# Side-chain replacements in a minibinder against EngB

The site considered here, on the probable GTP-binding protein EngB from Gammaproteobacteria, posed a problem of mixed chemistry. One helical stretch was rich in lysine, another carried glutamates and an arginine, and both exposed hydrophobic side chains. A binder had to cover nonpolar surface while accommodating charges of both signs.

Target sequence: MKCDFKYLDLQFVESAAEYAQCLNHEYPEIAFVGASNAGKSSAINAISNKKKLAKVSKTPGKTKLFNFFKSTNGYIVDFPGYGYSKVSKSQKKEWSKELPQYFDLRKNLSGVVIFTDIRNAMREVDVSMFEMLHQRKIPVLVVLTKSDKVSAEAATHTYGQVNEVFGYCLNFSIKDRESIRELIFSINELLSN

Starting binder, 63 residues: SDDDFIDFDKYSLSSLKFLLHLMSPKWAKRYDELDDDDEQKKYLKRFRKALKEHGLDPDFFDQ

Here is the predicted structure of the unmutated complex.
């Protein structure tokens, strides 16, 4: 039997609209990315054991790009979902300008977590995000969300396909305590790089 | 807000591929339909040229 696990003690710190406004700190940092319907907000709430920690609403055009959370071992930057929400012209321009700069310039970025729905995993925008990060030697964890929505056989098959191509993934469901524990462990490993 | 000039020549092809999928469903669809790696690379270079000419103008790229 594995040990009991501790939830991440995540505390919201601040948001920034532009890379130049991002929090300066000396700790490790990881980023959370994924399409709007990929289950990222639910995963953040589950790993922190908090009901509404991801205060980013589903209100398009109002969410700032960089949302900083402090954990014991470093920072997590939560980004709004990409690719599938209606966003203002100015927000789309900000994302297009600021995301590549962040990944090029952020020295203390030690990893990125891509959240993707297991039922339609690694769509082309997710693949392109992975390729951009991989070229920069940034470690990437792929989290296959909503794994309870498919059979165990289908989940194992999709895991195998994604792991073969992308190298570091896990199946995740907010209904599966073991998957929550594994995600927390993997996040702490990324922060310790 | 701080600097509207972006040097798109410094963007890698993978960064351009990401921007294309983020910004423009139409350009992304055409890119994804190309069967040949060399044609895809040429298409990303055409996208870079369009970015240099139009910047990040959503009105141009949303179509």
């Amino acid at each position: 039997m594995k040990c009991d696990f501790k939830y991440l003690d995540l505390q919201f710190v601040e948001s920034a609209a532009e890379y130049a406004q991002c929090l300066n700190h000396e700790y490790p940092e990881i980023a959370f990315v994924g399409a709007s319907n990929a289950g990222k907000s639910s995963a953040i709430n589950a790993i922190s054991n908090k009901k509404k920690l991801a205060k980013v609403s589903k209100t398009p055009g109002k969410t700032k790009l960089f949302n900083f959370f402090k954990s014991t071992n470093g920072y997590i930057v939560d980004f709004p979902g990409y690719g599938y929400s209606k966003v203002s012209k100015s927000q789309k321009k900000e994302w297009s300008k600021e995301l590549p700069q962040y990944f090029d310039l952020r020295k203390n970025l030690s990893g990125v977590v891509i959240f993707t729905d297991i039922r339609n995993a690694m769509r082309e925008v997710d693949v392109s995000m992975f390729e951009m990060l991989h070229q920069r030697k940034i470690p990437v964890l792929v989290v296959l969300t909503k794994s309870d929505k498919v059979s165990a056989e289908a989940a194992t098959h999709t895991y195998g396909q994604v792991n073969e191509v992308f190298g570091y993934c896990l199946n995740f469901s907010i209904k599966d305590r073991e998957s929550i524990r594994e995600l927390i462990f993997s996040i702490n490993e990324l922060l310790s790089n | 807000s701080d600097d509207d000039f972006i040097d798109f020549d410094k963007y890698s092809l993978s960064s351009l591929k990401f921007l294309l999928h983020l910004m423009s469903p139409k350009w992304a669809k055409r890119y994804d339909e190309l069967d040949d790696d060399d044609e895809q690379k040429k298409y990303l270079k055409r996208f870079r040229k369009a970015l240099k000419e139009h910047g990040l103008d959503p009105d141009f790229f949303d179509q």

The binder's first helix supplied much of the starting interface, with further contacts from its loops and its second and fourth helices. Each mutant was made from the running best and compared with it. Every structure and every verdict on binding came from computation, not measurement.

## L56M

Relative to the running best, predicted binding was essentially unchanged by L56M. Leu56, in a binder loop, lay against target Lys93, Ser96 and Lys97, and methionine did likewise. Either side chain could presumably cover the lysines' hydrocarbon stems. The starting design was retained.

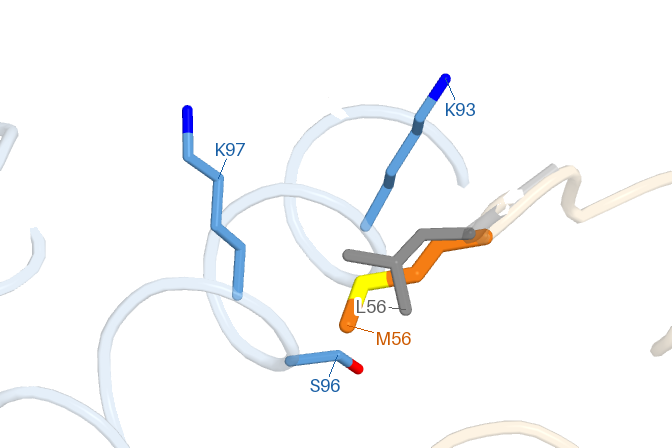
L56M beside target Lys93, Ser96 and Lys97, with the old side chain gray, the new one orange and the target's residues blue. In every panel, a dashed line is a polar contact in that particular model; some don't hold up in repeat predictions, and the text doesn't count them.

## S15I and L19F

Together, S15I and L19F were predicted to disfavor complex formation, and were discarded. In the binder's first helix, Ser15 had hydrogen-bonded to target Arg136, while Leu19 rested on target Ser96 and Pro100. The mutant could not be placed reliably. Isoleucine lacks a hydroxyl and phenylalanine may have crowded the interface, but these effects were not separated.

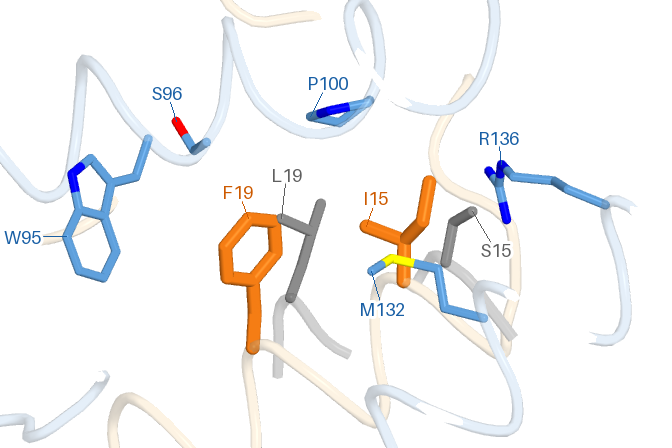
S15I and L19F with target Trp95, Ser96, Pro100, Met132 and Arg136.

## K17R

The computed interface for K17R was better than that of the running best. Lys17, in the binder's first helix, had touched target Ser128 and formed a salt bridge with Glu131. Arginine kept both interactions and also paired with target Glu124, probably because its broad guanidinium group could span the glutamates. Although binder Asp2 lost its salt bridge to target Lys97, this mutant became the running best.

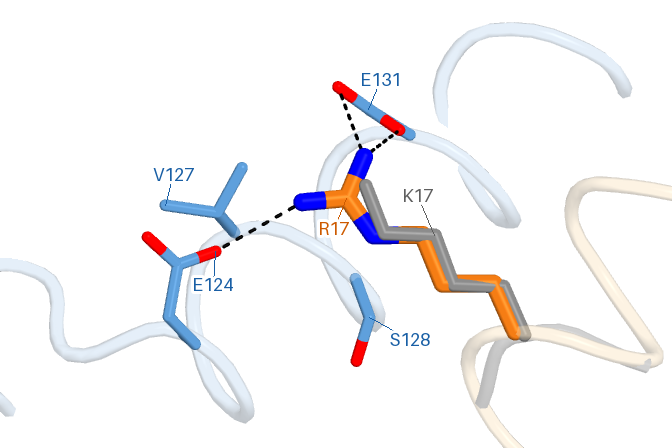
K17R with target Glu124, Val127, Ser128 and Glu131.

## Y11S and D59N

The pair Y11S and D59N was predicted to be unfavorable and was not kept. The binder's loop residue Tyr11 had covered target Pro100, and Asp59, in the fourth helix, had paired with target Lys89. Neither new residue held a steady contact. Binder Ile6, Leu56 and Pro58 also lost packing against target lysines, though Ser14 gained contact with target Met132. Either the missing ring or the missing charge could have loosened the interface.

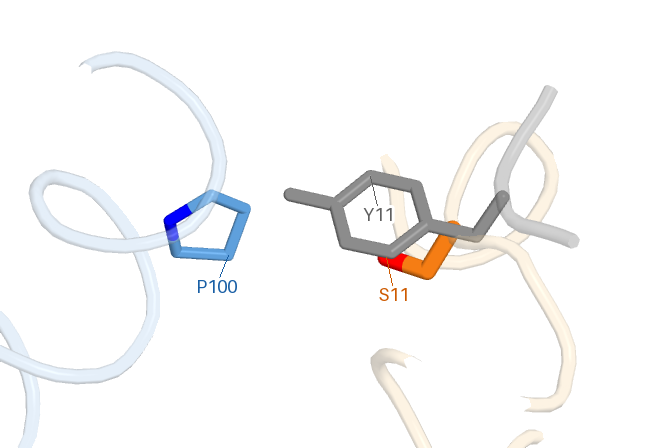
Y11S beside target Pro100.

## S12G and M23S

For predicted binding, S12G with M23S was detrimental, and the running best stood. Binder Ser12, in a loop, had only grazed target Gln135 and Arg136, and glycine made no lasting contact. Met23, in the first helix, had lain against target Ser96, whereas serine made a backbone hydrogen bond to target Lys92. Salt bridges from binder Arg17 to target Glu131 and binder Asp59 to target Lys89 also disappeared. Reduced packing or a more flexible loop may have been responsible.

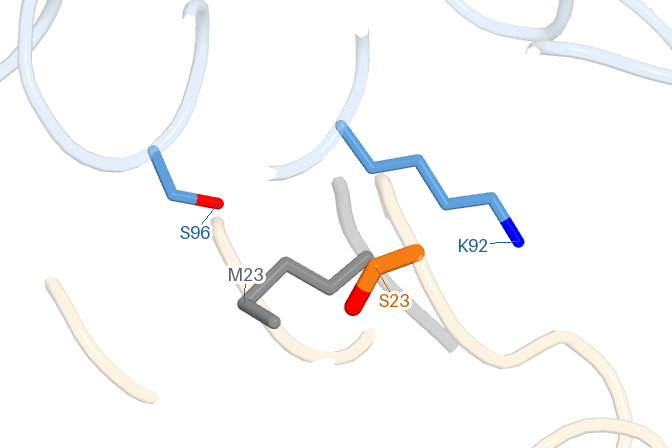
M23S with target Lys92 and Ser96.

## D32W and L56Q

With D32W and L56Q, predicted binding deteriorated sharply, and both were dropped. Asp32, in the binder's second helix, had sat against target Glu124 despite their like charges, while Leu56 covered target Lys93, Ser96 and Lys97. No dependable binding arrangement emerged. Tryptophan's bulk or glutamine's polarity might have outweighed any relief of repulsion.

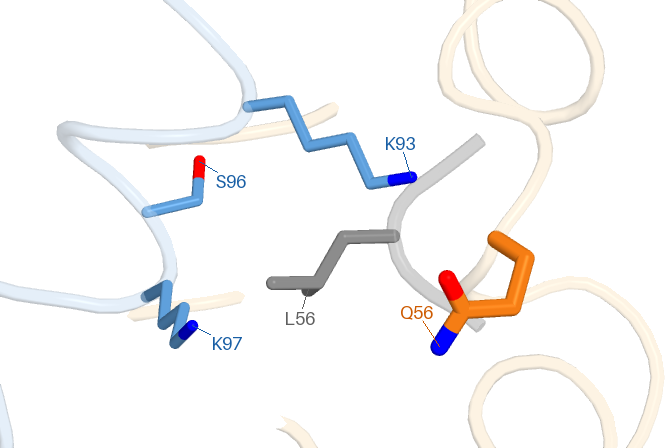
L56Q with target Lys93, Ser96 and Lys97, the mutant laid onto the earlier design's pose.

## F18L and L56F

In the prediction, F18L and L56F left complex formation about as it was, and neither was adopted. Phe18, in the binder's first helix, had touched target Leu99, Ser128, Met129 and Met132; leucine reached only Ser128 and Met129. Phe56 preserved the contacts of Leu56. New interactions may have compensated for the smaller residue 18: binder Ser14 met target Met132, Leu19 met target Pro100, and Arg17 hydrogen-bonded to target Ser128.

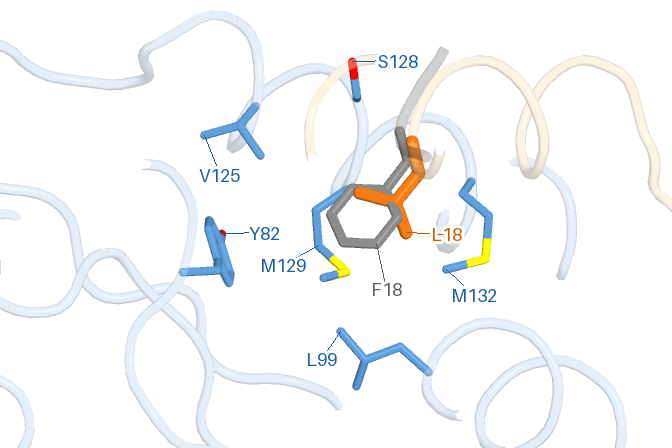
F18L with target Tyr82, Leu99, Val125, Ser128, Met129 and Met132.

## F18V

The computed interface for F18V was far worse than that of the running best, which was retained. Where binder Phe18 had bridged target Leu99 and the methionines of the other helix, valine yielded no trustworthy complex. This single replacement suggested that the position needed hydrophobic reach, which leucine partly supplied and the short, β-branched valine did not.

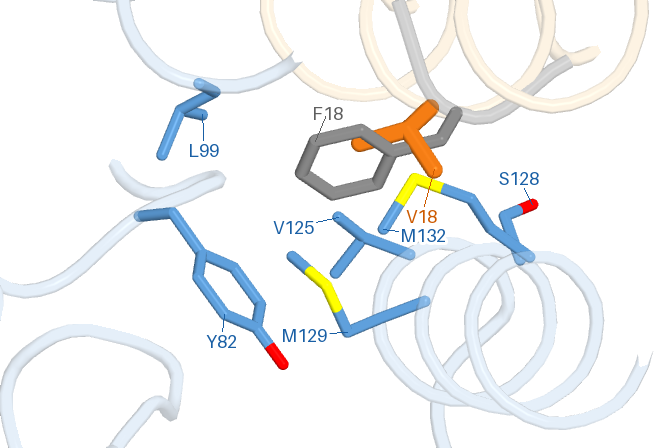
F18V with target Tyr82, Leu99, Val125, Ser128, Met129 and Met132.

## L19I and L22Q

L19I with L22Q had no appreciable predicted effect and was not carried forward. In the binder's first helix, Ile19 touched target Ser96 as leucine had. Gln22 kept the contact of Leu22 with target Trp95 but lost that with Leu99. Binder Met23 and Pro25 gained packing on target Lys92 and Tyr84, respectively. Glutamine's methylene groups apparently sufficed against the indole ring.

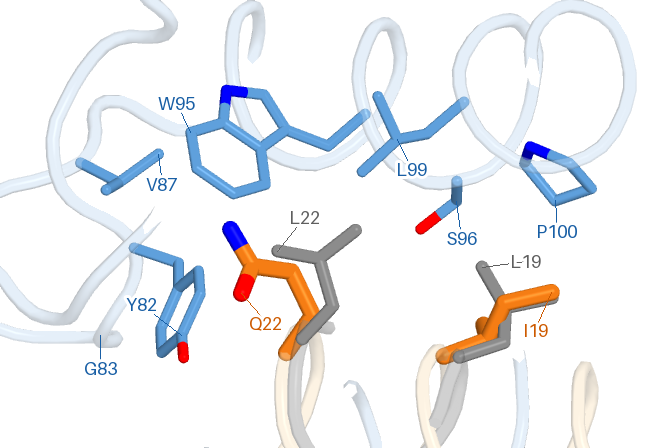
L19I and L22Q with target Tyr82, Val87, Trp95, Ser96, Leu99 and Pro100.

## R17N and L19M

For predicted binding, R17N with L19M was severely detrimental, and the pair was discarded. Binder Arg17 had linked target Glu124 and Glu131, and Leu19 had rested on target Ser96. The mutant's placement was uncertain. Short, neutral asparagine cannot form salt bridges, which offered a plausible cause, although methionine may have contributed.

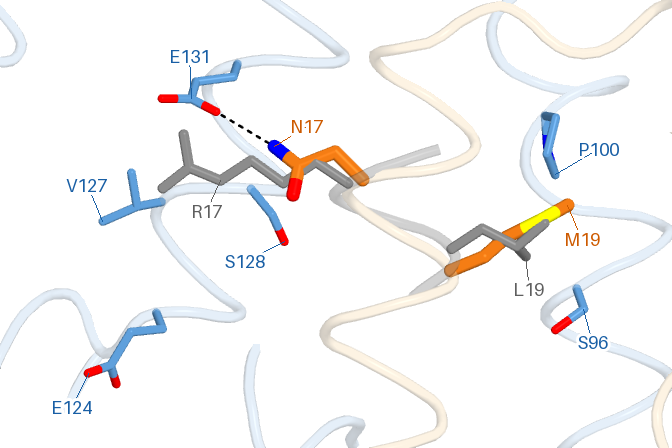
R17N and L19M with target Ser96, Pro100, Glu124, Ser128 and Glu131.

## D2L and D32R

Predicted binding deteriorated with D2L and D32R, leaving the running best in place. Binder Asp2, in the N-terminal loop, had no stable target partner by then, and Asp32 lay against target Glu124. Arginine might have turned that repulsion into attraction, yet no reliable complex was obtained. The earlier contacts did not explain this result.

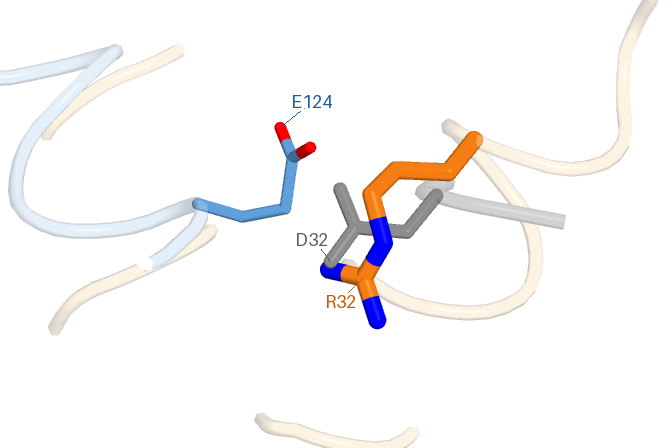
D32R beside target Glu124.

## S14A and S15D

S14A and S15D were together predicted to favor complex formation, giving a new running best. In the binder's first helix, Ser14 and Ser15 had hydrogen-bonded to target Gln135 and Arg136, respectively. Ala14 instead packed against target Glu131, while Asp15 formed a salt bridge with Arg136, hydrogen-bonded to Gln135 and touched Met132. Binder Tyr11 gained a hydrogen bond to the target's Ser96 backbone and Pro25 met target Tyr84, while Leu56 lost target Lys97. Charge pairing and alanine's helix preference were both plausible contributors.

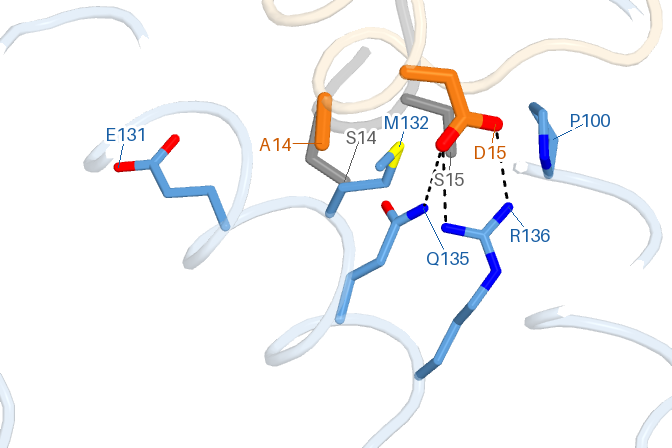
S14A and S15D with target Pro100, Glu131, Met132, Gln135 and Arg136.

## Y11L and D59S

The computed interface for Y11L with D59S roughly equaled that of the running best, which was kept. Binder Leu11 still covered target Pro100 but lacked tyrosine's hydrogen bond to the Ser96 backbone. Ser59 lost the salt bridge to target Lys89, and binder Leu22 gained contact with target Tyr82. By inference, the earlier decline with Y11S and D59N owed more to uncovering Pro100 than to removing the charge, though the backgrounds differed.

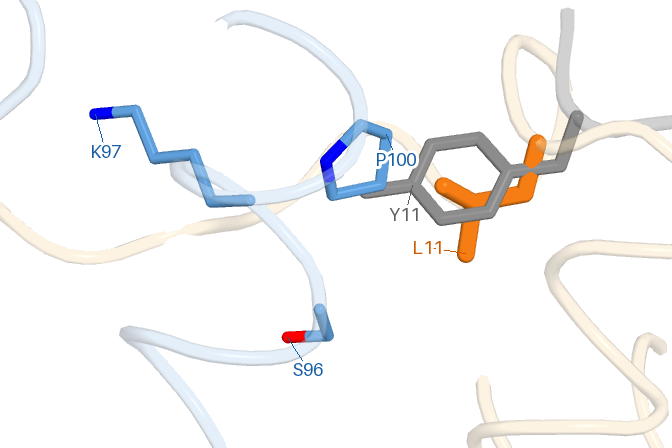
Y11L with target Ser96, Lys97 and Pro100.

## R17K and M23R

The combination of R17K and M23R was predicted to be highly unfavorable and was set aside. Binder Arg17, then paired with target Glu124, gave way to a lysine paired with Glu131; both touched Ser128. Arg23 packed against target Lys92, where Met23 had made a backbone hydrogen bond, and binder Leu22 gained contact with target Tyr82. Reversing an earlier gain while placing a cation beside a lysine could account for the decline, although the contact changes were modest for its size.

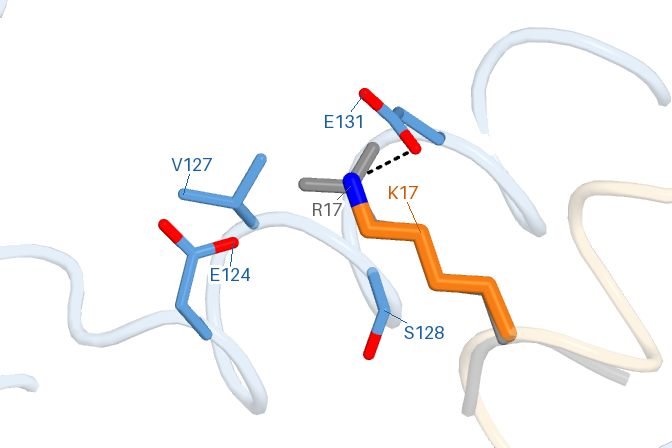
R17K with target Glu124, Val127, Ser128 and Glu131.

## L19V and L22V

For predicted binding, L19V with L22V was beneficial, and this mutant became the running best. Binder Val19 stayed on target Ser96. Val22 kept target Trp95 and exchanged the contact with Val87 for one with Lys92. Binder Met23 gained packing on target Lys92 and Ser96, and Leu56 regained target Lys97, while Pro25 left target Tyr84. The shorter side chains may have let the helix settle closer, but neither was tested alone.

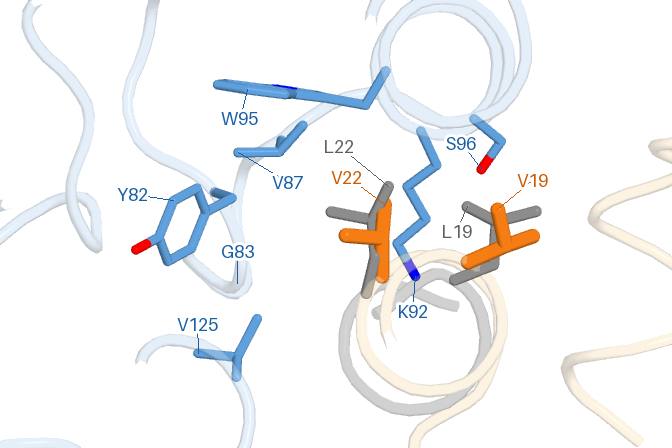
L19V and L22V with target Tyr82, Val87, Lys92, Trp95, Ser96 and Val125.

## The final design

The best design overall carried S14A, S15D, K17R, L19V and L22V. Its interface was modelled with confidence, and its predicted binding was far better than that of the starting design.

Final binder: SDDDFIDFDKYSLADLRFVLHVMSPKWAKRYDELDDDDEQKKYLKRFRKALKEHGLDPDFFDQ

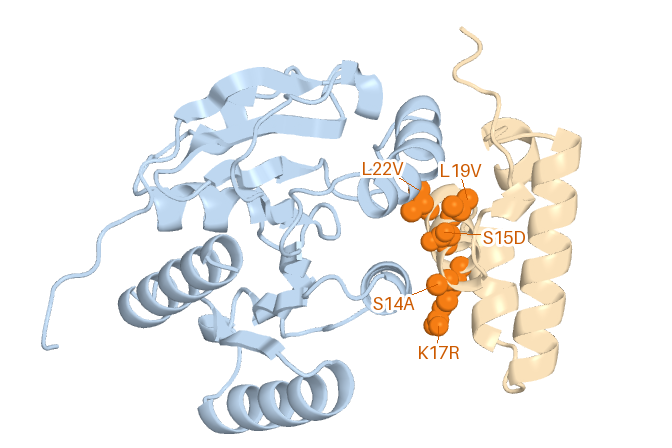
The whole final complex, with the target pale blue, the binder pale orange and side chains differing from the start as orange spheres.

## What the target asked of a binder

The predictions favored a first helix with a large hydrophobic residue at binder position 18, where phenylalanine touched target Trp95, Leu99, Met129 and Met132. Complementary charges flanked it: Arg17 faced target Glu124 and Glu131, and Asp15, introduced with Ala14, faced target Arg136. Compact valines at binder positions 19 and 22 jointly suited the surface around target Trp95 and Ser96, with Met23 alongside.

At the periphery, the predictions were consistent with hydrophobic cover from binder position 11 over target Pro100, and from position 56, which tolerated leucine, methionine or phenylalanine, over the lysine stems. Binder Asp4, Asp59 and Asp62 paired with target lysines, although Asp59 appeared dispensable.

The clearest thing to avoid was shrinking binder residue 18 to valine. On evidence from paired replacements only, the predictions also argued against giving up Arg17, Met23 or Asp32, and against isoleucine at 15, phenylalanine or methionine at 19, serine at 11 and glutamine at 56.